A phenylalanine lies on a strand of the Caudovirales tail fibre assembly protein from Enterobacterales, with a tyrosine next along the chain. This protein is our target, and the binder is a helical minibinder of 75 residues.

Target sequence: MNDYFYSATTNGFYHISMKSIYEDSDNGWPEDAVPVSNELYQALLEGQSKNKIIKANKNGMPVLGDRPAPTEEQNLSMAQSKKSMLLEQATGKIIPLQDAVDLNMATQVEETTLLMWKKYRVMLTRLDVSKATDIAWPQCPE

Starting binder: SKKMETVLEAMKVFLEGLEKIIPNEEVQKKLIEIFKDAEISAIKQFQKLVSDMYPGNAYANNIINFAEALIKKKE

Computed backbone of the complex, before any changes:
């Protein structure tokens, strides 16, 4: 019995336990879904973790291939998303710490932690990611 | 904000799944709970982050497509 399926159209895997969720959506279960053994699924994911890509062969079956070099546009988009995510993380850490300081309820540890996150957020804000290469990502305080 | 917390929690689950090669269905079950009461905009922000950070990644594509199905179910 195969629990996993692959769609060449979406280049994605689907698990049978979730089929009803897909069928309830407008997108549906992909019509080109082909069964993939659990062993093949794990092998393909392991290859992807080693910098290969998963793509469809001529029969719509998943195989490993060489990762194409990212385009400049893809590299920029990836860097902008990472910066945005890190800024949002830093802000989420800062807000409650700042509230504690503003109310004179902060411990010394919380004041120190707030300073570390604020310095980090400033460094992120000033970070230029427009050339998506050689980016000096500041070290996360955690 | 609640939206930011939801997106970051979902990203943590996804990244752990990618790093440790956790079966997609285990990640999907956690995403159902994380997004249970979430606004559609949080789910869309999660999809954008995953798509931007892992373009063409079949593990990521599964998670993005699953998140889309969750959005449609809420609509």
């Amino acid at each position: 019995m195969n629990d996993y399926f692959y769609s060449a159209t979406t280049n994605g895997f689907y698990h049978i336990s979730m089929k009803s969720i897909y069928e309830d959506s407008d997108n549906g279960w992909p019509e080109d879904a082909v069964p993939v053994s659990n062993e093949l699924y794990q092998a393909l994911l392991e290859g992807q973790s080693k910098n290969k890509i998963i793509k469809a062969n001529k029969n719509g079956m998943p195989v490993l291939g060489d990762r194409p070099a990212p385009t400049e546009e893809q590299n920029l988009s990836m860097a902008q998303s990472k910066k945005s995510m890190l800024l949002e993380q830093a802000t989420g850490k800062i807000i409650p710490l700042q509230d504690a300081v503003d109310l004179n309820m902060a411990t010394q540890v919380e004041e120190t932690t707030l300073l570390m996150w604020k310095k980090y957020r400033v460094m992120l804000t000033r970070l230029d990611v427009s050339k998506a290469t050689d980016i000096a990502w500041p070290q996360c305080p955690e | 904000s609640k939206k930011m917390e939801t997106v970051l929690e979902a990203m943590k689950v996804f990244l752990e799944g990618l790093e440790k090669i956790i079966p997609n269905e285990e990640v999907q079950k956690k995403l159902i709970e994380i997004f249970k009461d979430a606004e559609i905009s949080a789910i869309k922000q999660f999809q954008k982050l995953v798509s931007d950070m892992y373009p063409g990644n079949a593990y990521a594509n599964n998670i993005i497509n699953f998140a889309e199905a969750l959005i449609k179910k809420k609509e």

Every structure here is a computer model, and every effect on binding is predicted from such models rather than measured. Each candidate makes one or more swaps in the incumbent, the best binder so far.

We begin with D52L, in the binder's third helix. The starting design has no reliable placement on the target, so D52 has no contacts to read. The predicted binding verdict for D52L: worsened. The variant cannot be placed either, which leaves the result unexplained.

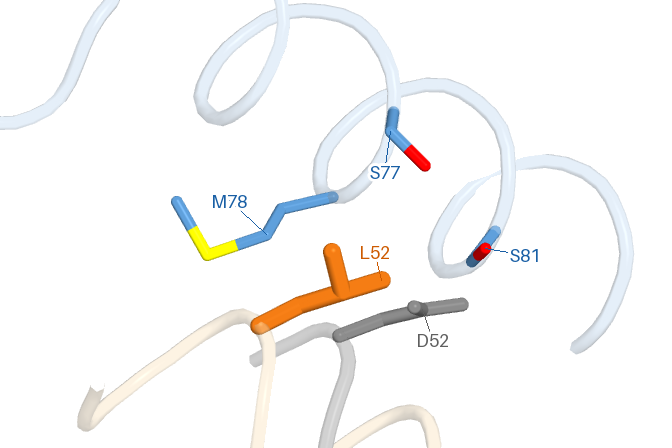
Binder swap D52L, with the old side chain in gray, the new one in orange, and target S77, M78 and S81 in blue. Dashes in these pictures mark polar contacts in a single prediction; the description keeps to bonds found in a majority of the models.

Q28D changes the second helix, where the glutamine's partners are likewise unknown. In the models, it seems that this variant binds less strongly than the incumbent. Aspartate is shorter and negatively charged, but without a dependable structure we cannot say which matters.

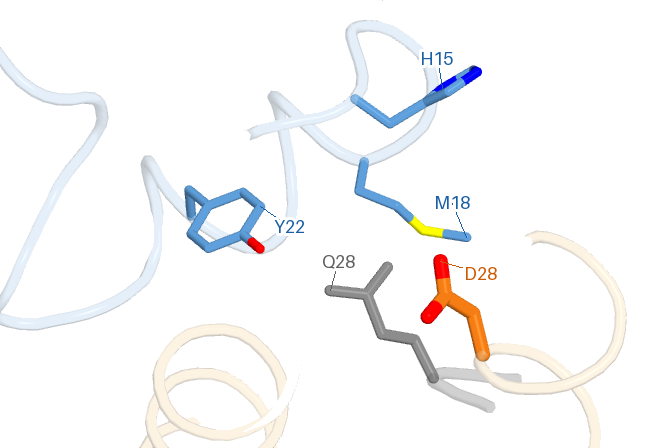
Binder swap Q28D near target H15, M18 and Y22.

L49Y replaces a third-helix leucine, again with no assignable contacts. Its predicted annotation is strongly affinity-enhancing, and it becomes the incumbent. The binder now takes a definite position, with Y49 lying against target S81 and M85 and hydrogen-bonding to target S84. Tyrosine probably suits this mixed surface by offering a broad ring to the methionine and a hydroxyl to a serine.

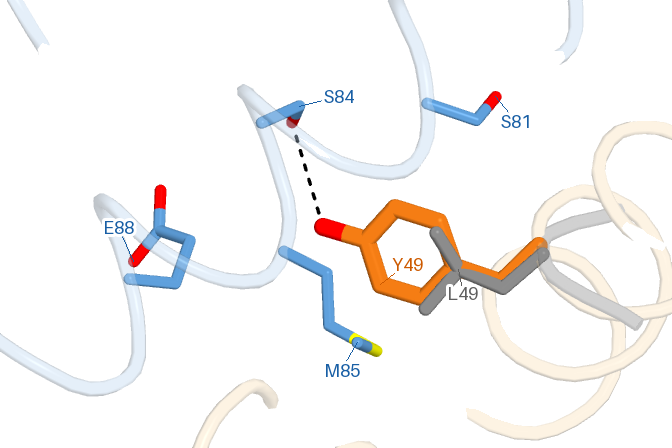
Binder swap L49Y beside target S81, S84, M85 and E88.

The next candidate combines I21L, Y49Q and A69V. Binder I21 touches target L45 and E46, Y49 holds target S81, S84 and M85, and A69 meets the target's own I21. The computed verdict: greatly worsened. The binder no longer settles in a trustworthy position. Losing the tyrosine is the natural suspect, although the other swaps may contribute.

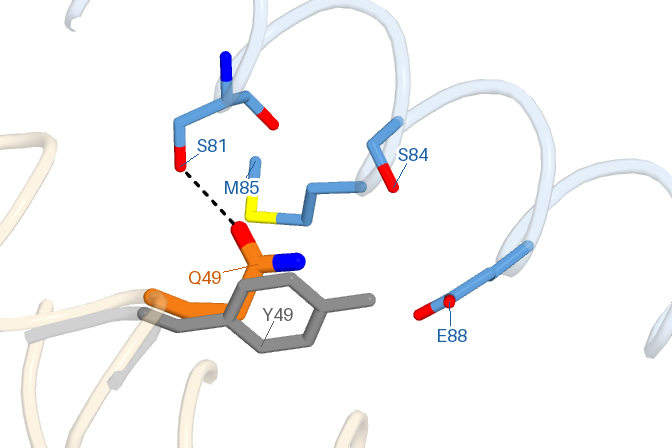
Binder swap Y49Q beside target S81, S84, M85 and E88.

L8N alters a first-helix leucine that rests against target E88 and Q89. This variant is expected to bind less strongly than the incumbent. Asparagine keeps only Q89; elsewhere, binder E25 gains contact with target Y4, and binder N57 stops packing against target Q48. Leucine may be better at covering the carbon stems of these long polar side chains.

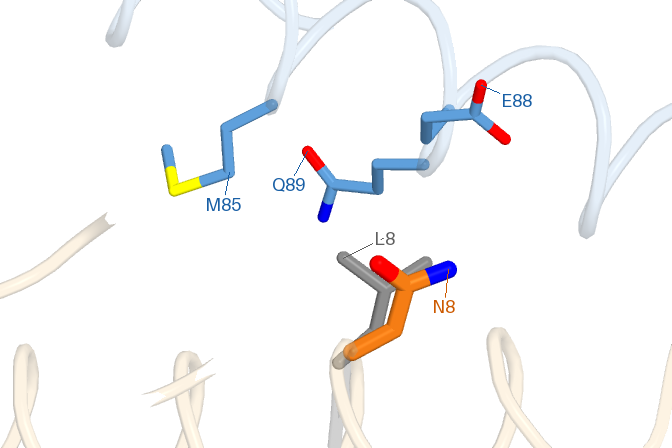
Binder swap L8N with target M85, E88 and Q89.

D52H replaces an aspartate that now sits against target S77 and S81 and hydrogen-bonds to the latter. The models annotate it as affinity-reducing. Histidine keeps the hydrogen bond but loses the packing against both serines, and binder N57 loses its packing against target Q48. The ring plausibly fits this spot less closely.

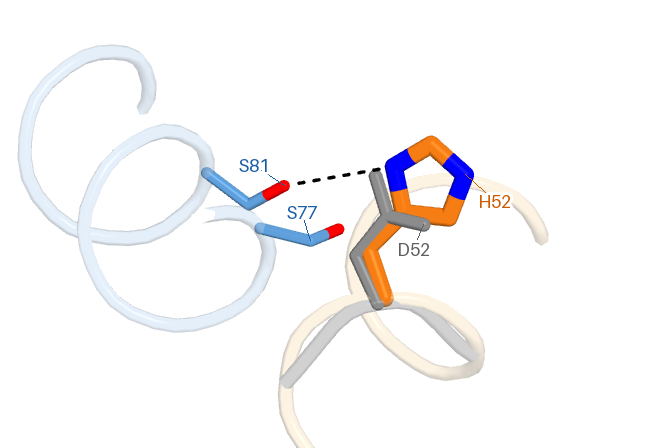
Binder swap D52H with target S77 and S81.

In the fourth helix, N62T replaces an asparagine that touches target F13 and hydrogen-bonds to both its backbone and target Y22. The predicted verdict: improved, so T62 joins Y49 in the incumbent. Threonine keeps both F13 interactions but drops the bond to Y22, and binder N57, Y59 and A69 lose packing too. The contacts alone do not explain the gain, though a compact hydroxyl side chain may sit more comfortably against the strand.

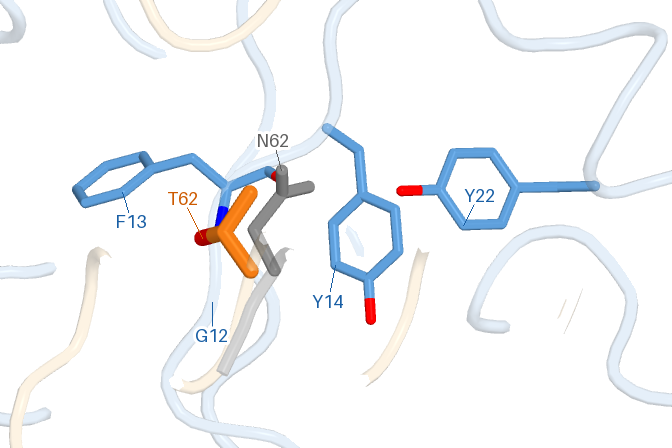
Binder swap N62T among target G12, F13, Y14 and Y22.

D52Q returns to the aspartate lying against target S77 and S81. The modelled variant seems to bind less strongly than the incumbent. Glutamine retains both packing and hydrogen bonding with S81 but loses S77. Binder Y49 also loses its bond to target S84, while binder L8 and P55 leave target E88 and Q74, respectively. The longer side chain may nudge the binder away from this target helix.

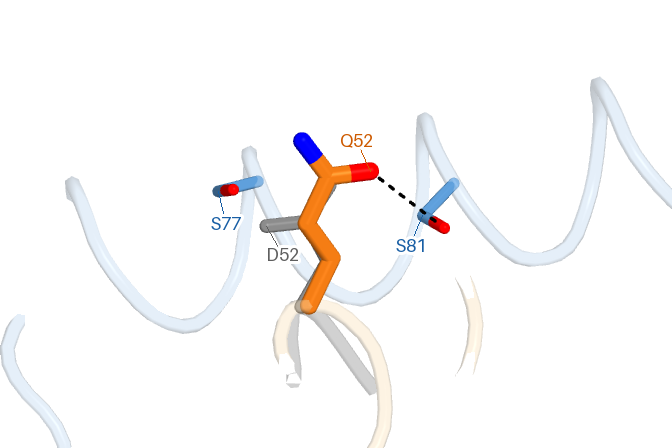
Binder swap D52Q with target S77 and S81.

M53E changes the neighboring methionine, which leans on target S81 and M85. Its computed annotation is strongly affinity-reducing. Glutamate merely grazes target M78. Binder L8, M11 and I21 lose contacts, and new ones at G56, Y59 and K72 do not compensate. The likely lesson is that a charged group, costly to strip of water, cannot stand in for methionine packing against methionine.

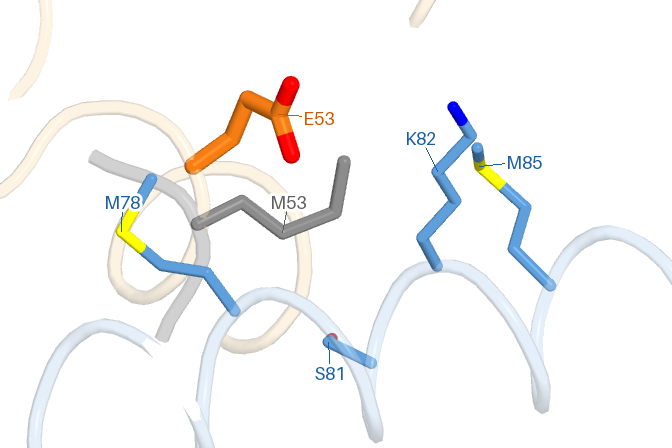
Binder swap M53E facing target M78, S81, K82 and M85.

Q28K puts a positive charge where glutamine touches target M18. The predicted verdict: steady, and the incumbent stays. Lysine keeps M18 and adds a hydrogen bond to target Y22, while binder E25 loses its bond to target Y4. The gain and loss may roughly cancel.

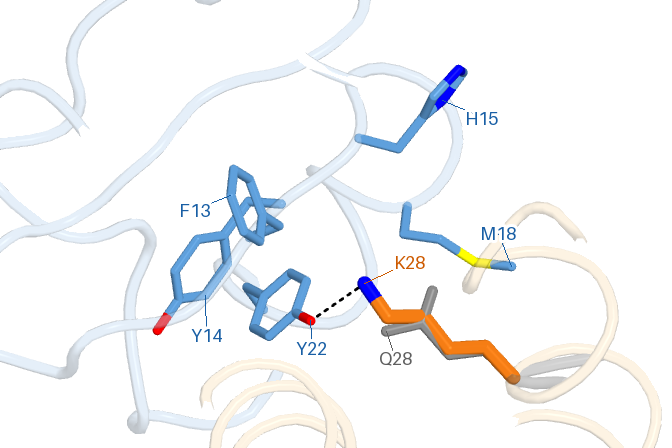
Binder swap Q28K near target F13, Y14, H15, M18 and Y22.

Q28E puts a negative charge at the same contact with target M18. It seems from the models that this variant binds more strongly than the incumbent, and it is carried forward. Glutamate still touches M18, and binder Y59 regains target L45. Since aspartate fared worse, albeit in an earlier background, negative charge may help only with enough reach. No new charge partner appears to confirm this.

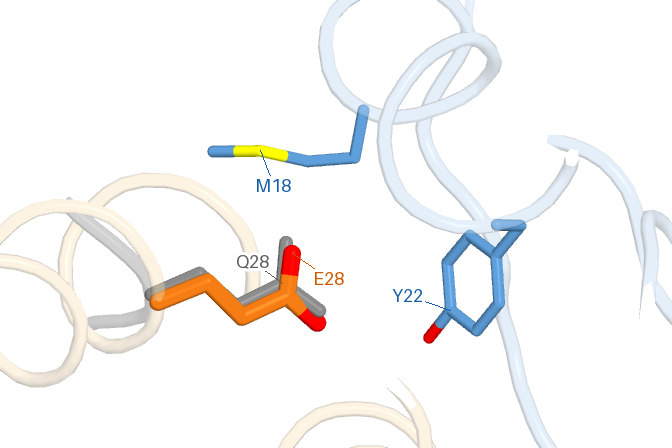
Binder swap Q28E near target M18 and Y22.

E25Q, D52E and Y59M come together. Binder E25 touches target Y4 and H15 and hydrogen-bonds to Y4, D52 holds target S77 and S81, and Y59 meets target L45. The predicted annotation for the set is affinity-reducing. Q25 loses the hydrogen bond, E52 loses S77, and M59 keeps L45. As with D52Q, binder Y49 loses its bond to target S84 and binder P55 leaves target Q74. That echo suggests extra length at position 52 is a problem, though this candidate cannot isolate it.

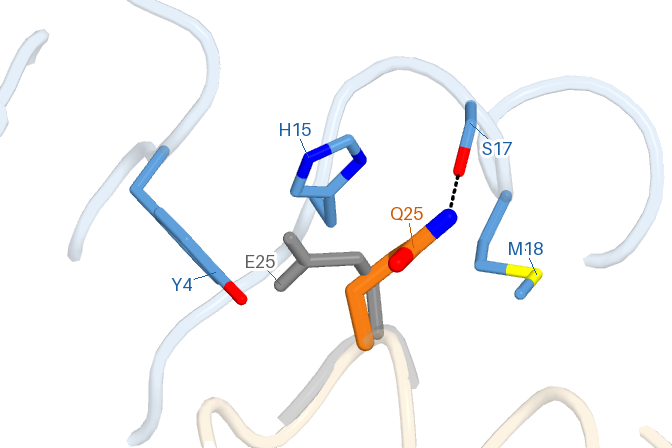
Binder swap E25Q with target Y4, H15, S17 and M18.

L15Q changes a first-helix leucine that makes no consistent contact with the target. The computed verdict: steady, so the swap is not kept. Glutamine only brushes target M85, suggesting that this position is peripheral to the interface.

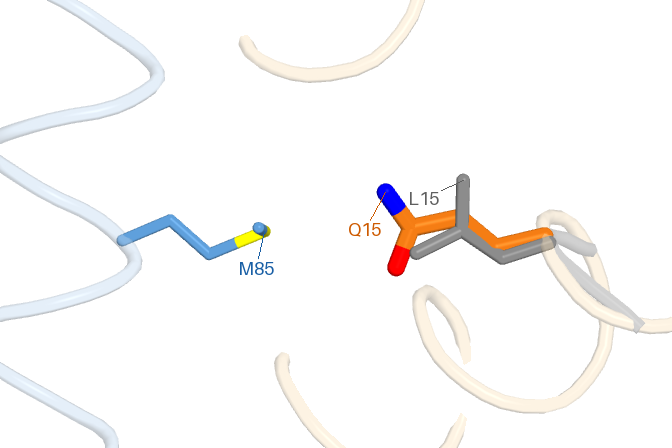
Binder swap L15Q near target M85.

Another candidate combines I21R, N24V and T62S. Binder I21, in a loop, touches target L45, E46 and S49; N24 hydrogen-bonds to target Y41 through both backbone and side chain; and T62 holds target F13. The variant is predicted to bind more strongly than the incumbent, and all three swaps are kept.

R21 still lies along L45 and E46 and now hydrogen-bonds to S49. V24 keeps the backbone bond and packs against Y41, while S62 preserves both F13 interactions. Binder Y49 also gains packing against target S81, and binder N65 a bond to target T10. Arginine's long stem and polar tip may suit its mixed patch, and valine the aromatic ring, but no single swap can take the credit.

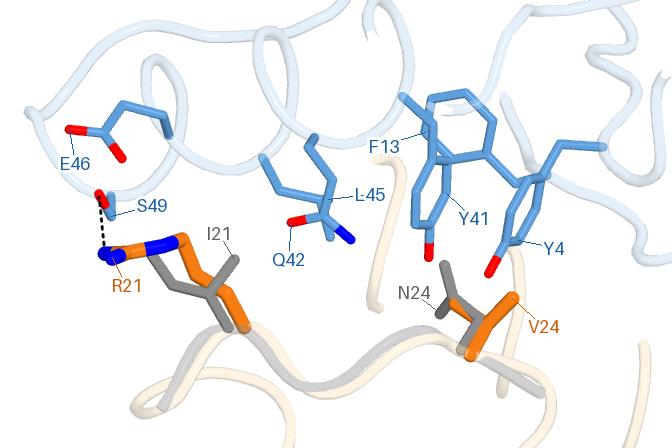
Binder swaps I21R and N24V with target residues including Y41, L45, E46 and S49.

M53H, A58H and A69S are tried as a group. Binder M53 lies against target S81, K82 and M85, and A69 against target Y22. A58 nestles among target N11, F13 and I54, with its backbone bonded to target Q48. The modelled annotation is strongly affinity-reducing. No reliable placement survives. Histidine might spoil the nonpolar packing at 53 or crowd the space at 58, but neither effect can be separated from the other or from A69S.

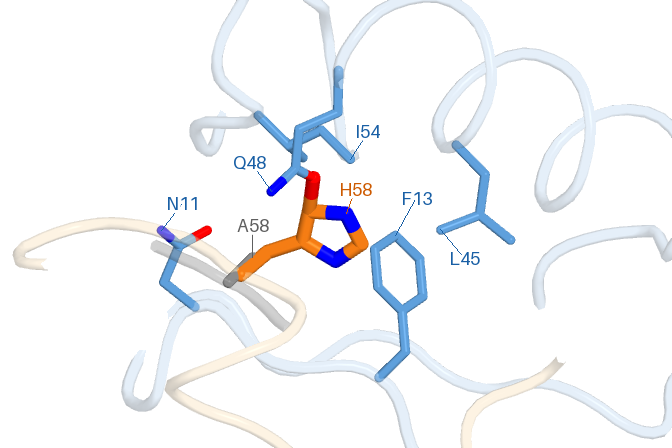
Binder swap A58H among target N11, F13, L45, Q48 and I54.

A58N changes only the alanine tucked against target N11, F13 and I54. The predicted verdict: worsened. Asparagine hydrogen-bonds to N11 and its backbone while keeping F13, I54 and the bond to Q48. However, binder R21 loses packing against target E46, as does binder Y49 against target S81 and S84. A larger residue here probably shifts the binder, costing more at a distance than it gains locally.

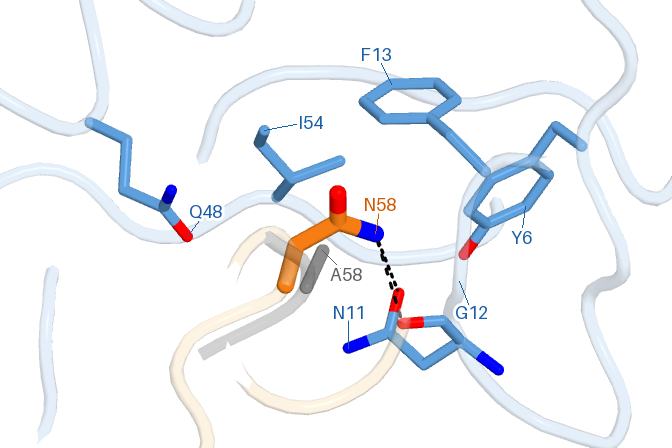
Binder swap A58N among target Y6, N11, G12, F13, Q48 and I54.

The best design overall carries I21R, N24V, Q28E, L49Y and N62S, the last reached by way of threonine. It is predicted to bind far more strongly than the start, with a confidently modelled interface.

Final binder: SKKMETVLEAMKVFLEGLEKRIPVEEVEKKLIEIFKDAEISAIKQFQKYVSDMYPGNAYANSIINFAEALIKKKE

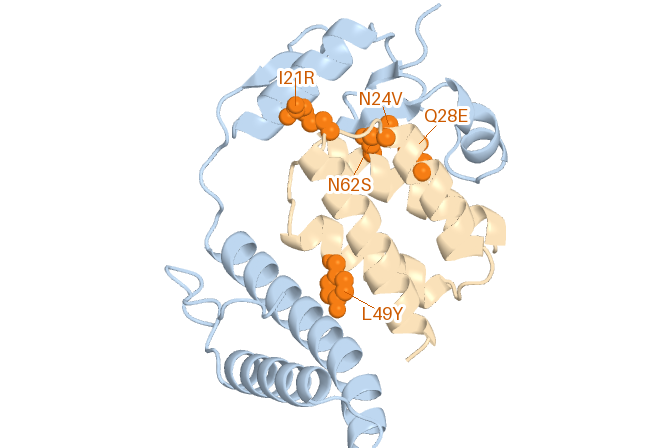
The whole final complex, with the target in pale blue, the binder in pale orange, and side chains that differ from the start as orange spheres.

The predictions favor a binder that covers the target helix around S81 and M85. That calls for tyrosine's ring and hydroxyl at binder position 49, a nonpolar methionine at 53 and a short aspartate at 52, with leucine at 8 against target E88. Around target F13, they favor small side chains: alanine at 58, and serine or threonine at 62 to bond to the strand's backbone. Glutamate is preferred at 28, beside target M18. Arginine at 21 and valine at 24, facing the target helix from Y41 to S49, have support only as part of a group.

The models argue against removing the ring at 49, putting a negative charge at 53, enlarging 52 or 58, or placing a short polar residue at 8. They also caution against adding a hydrogen bond at the expense of packing elsewhere.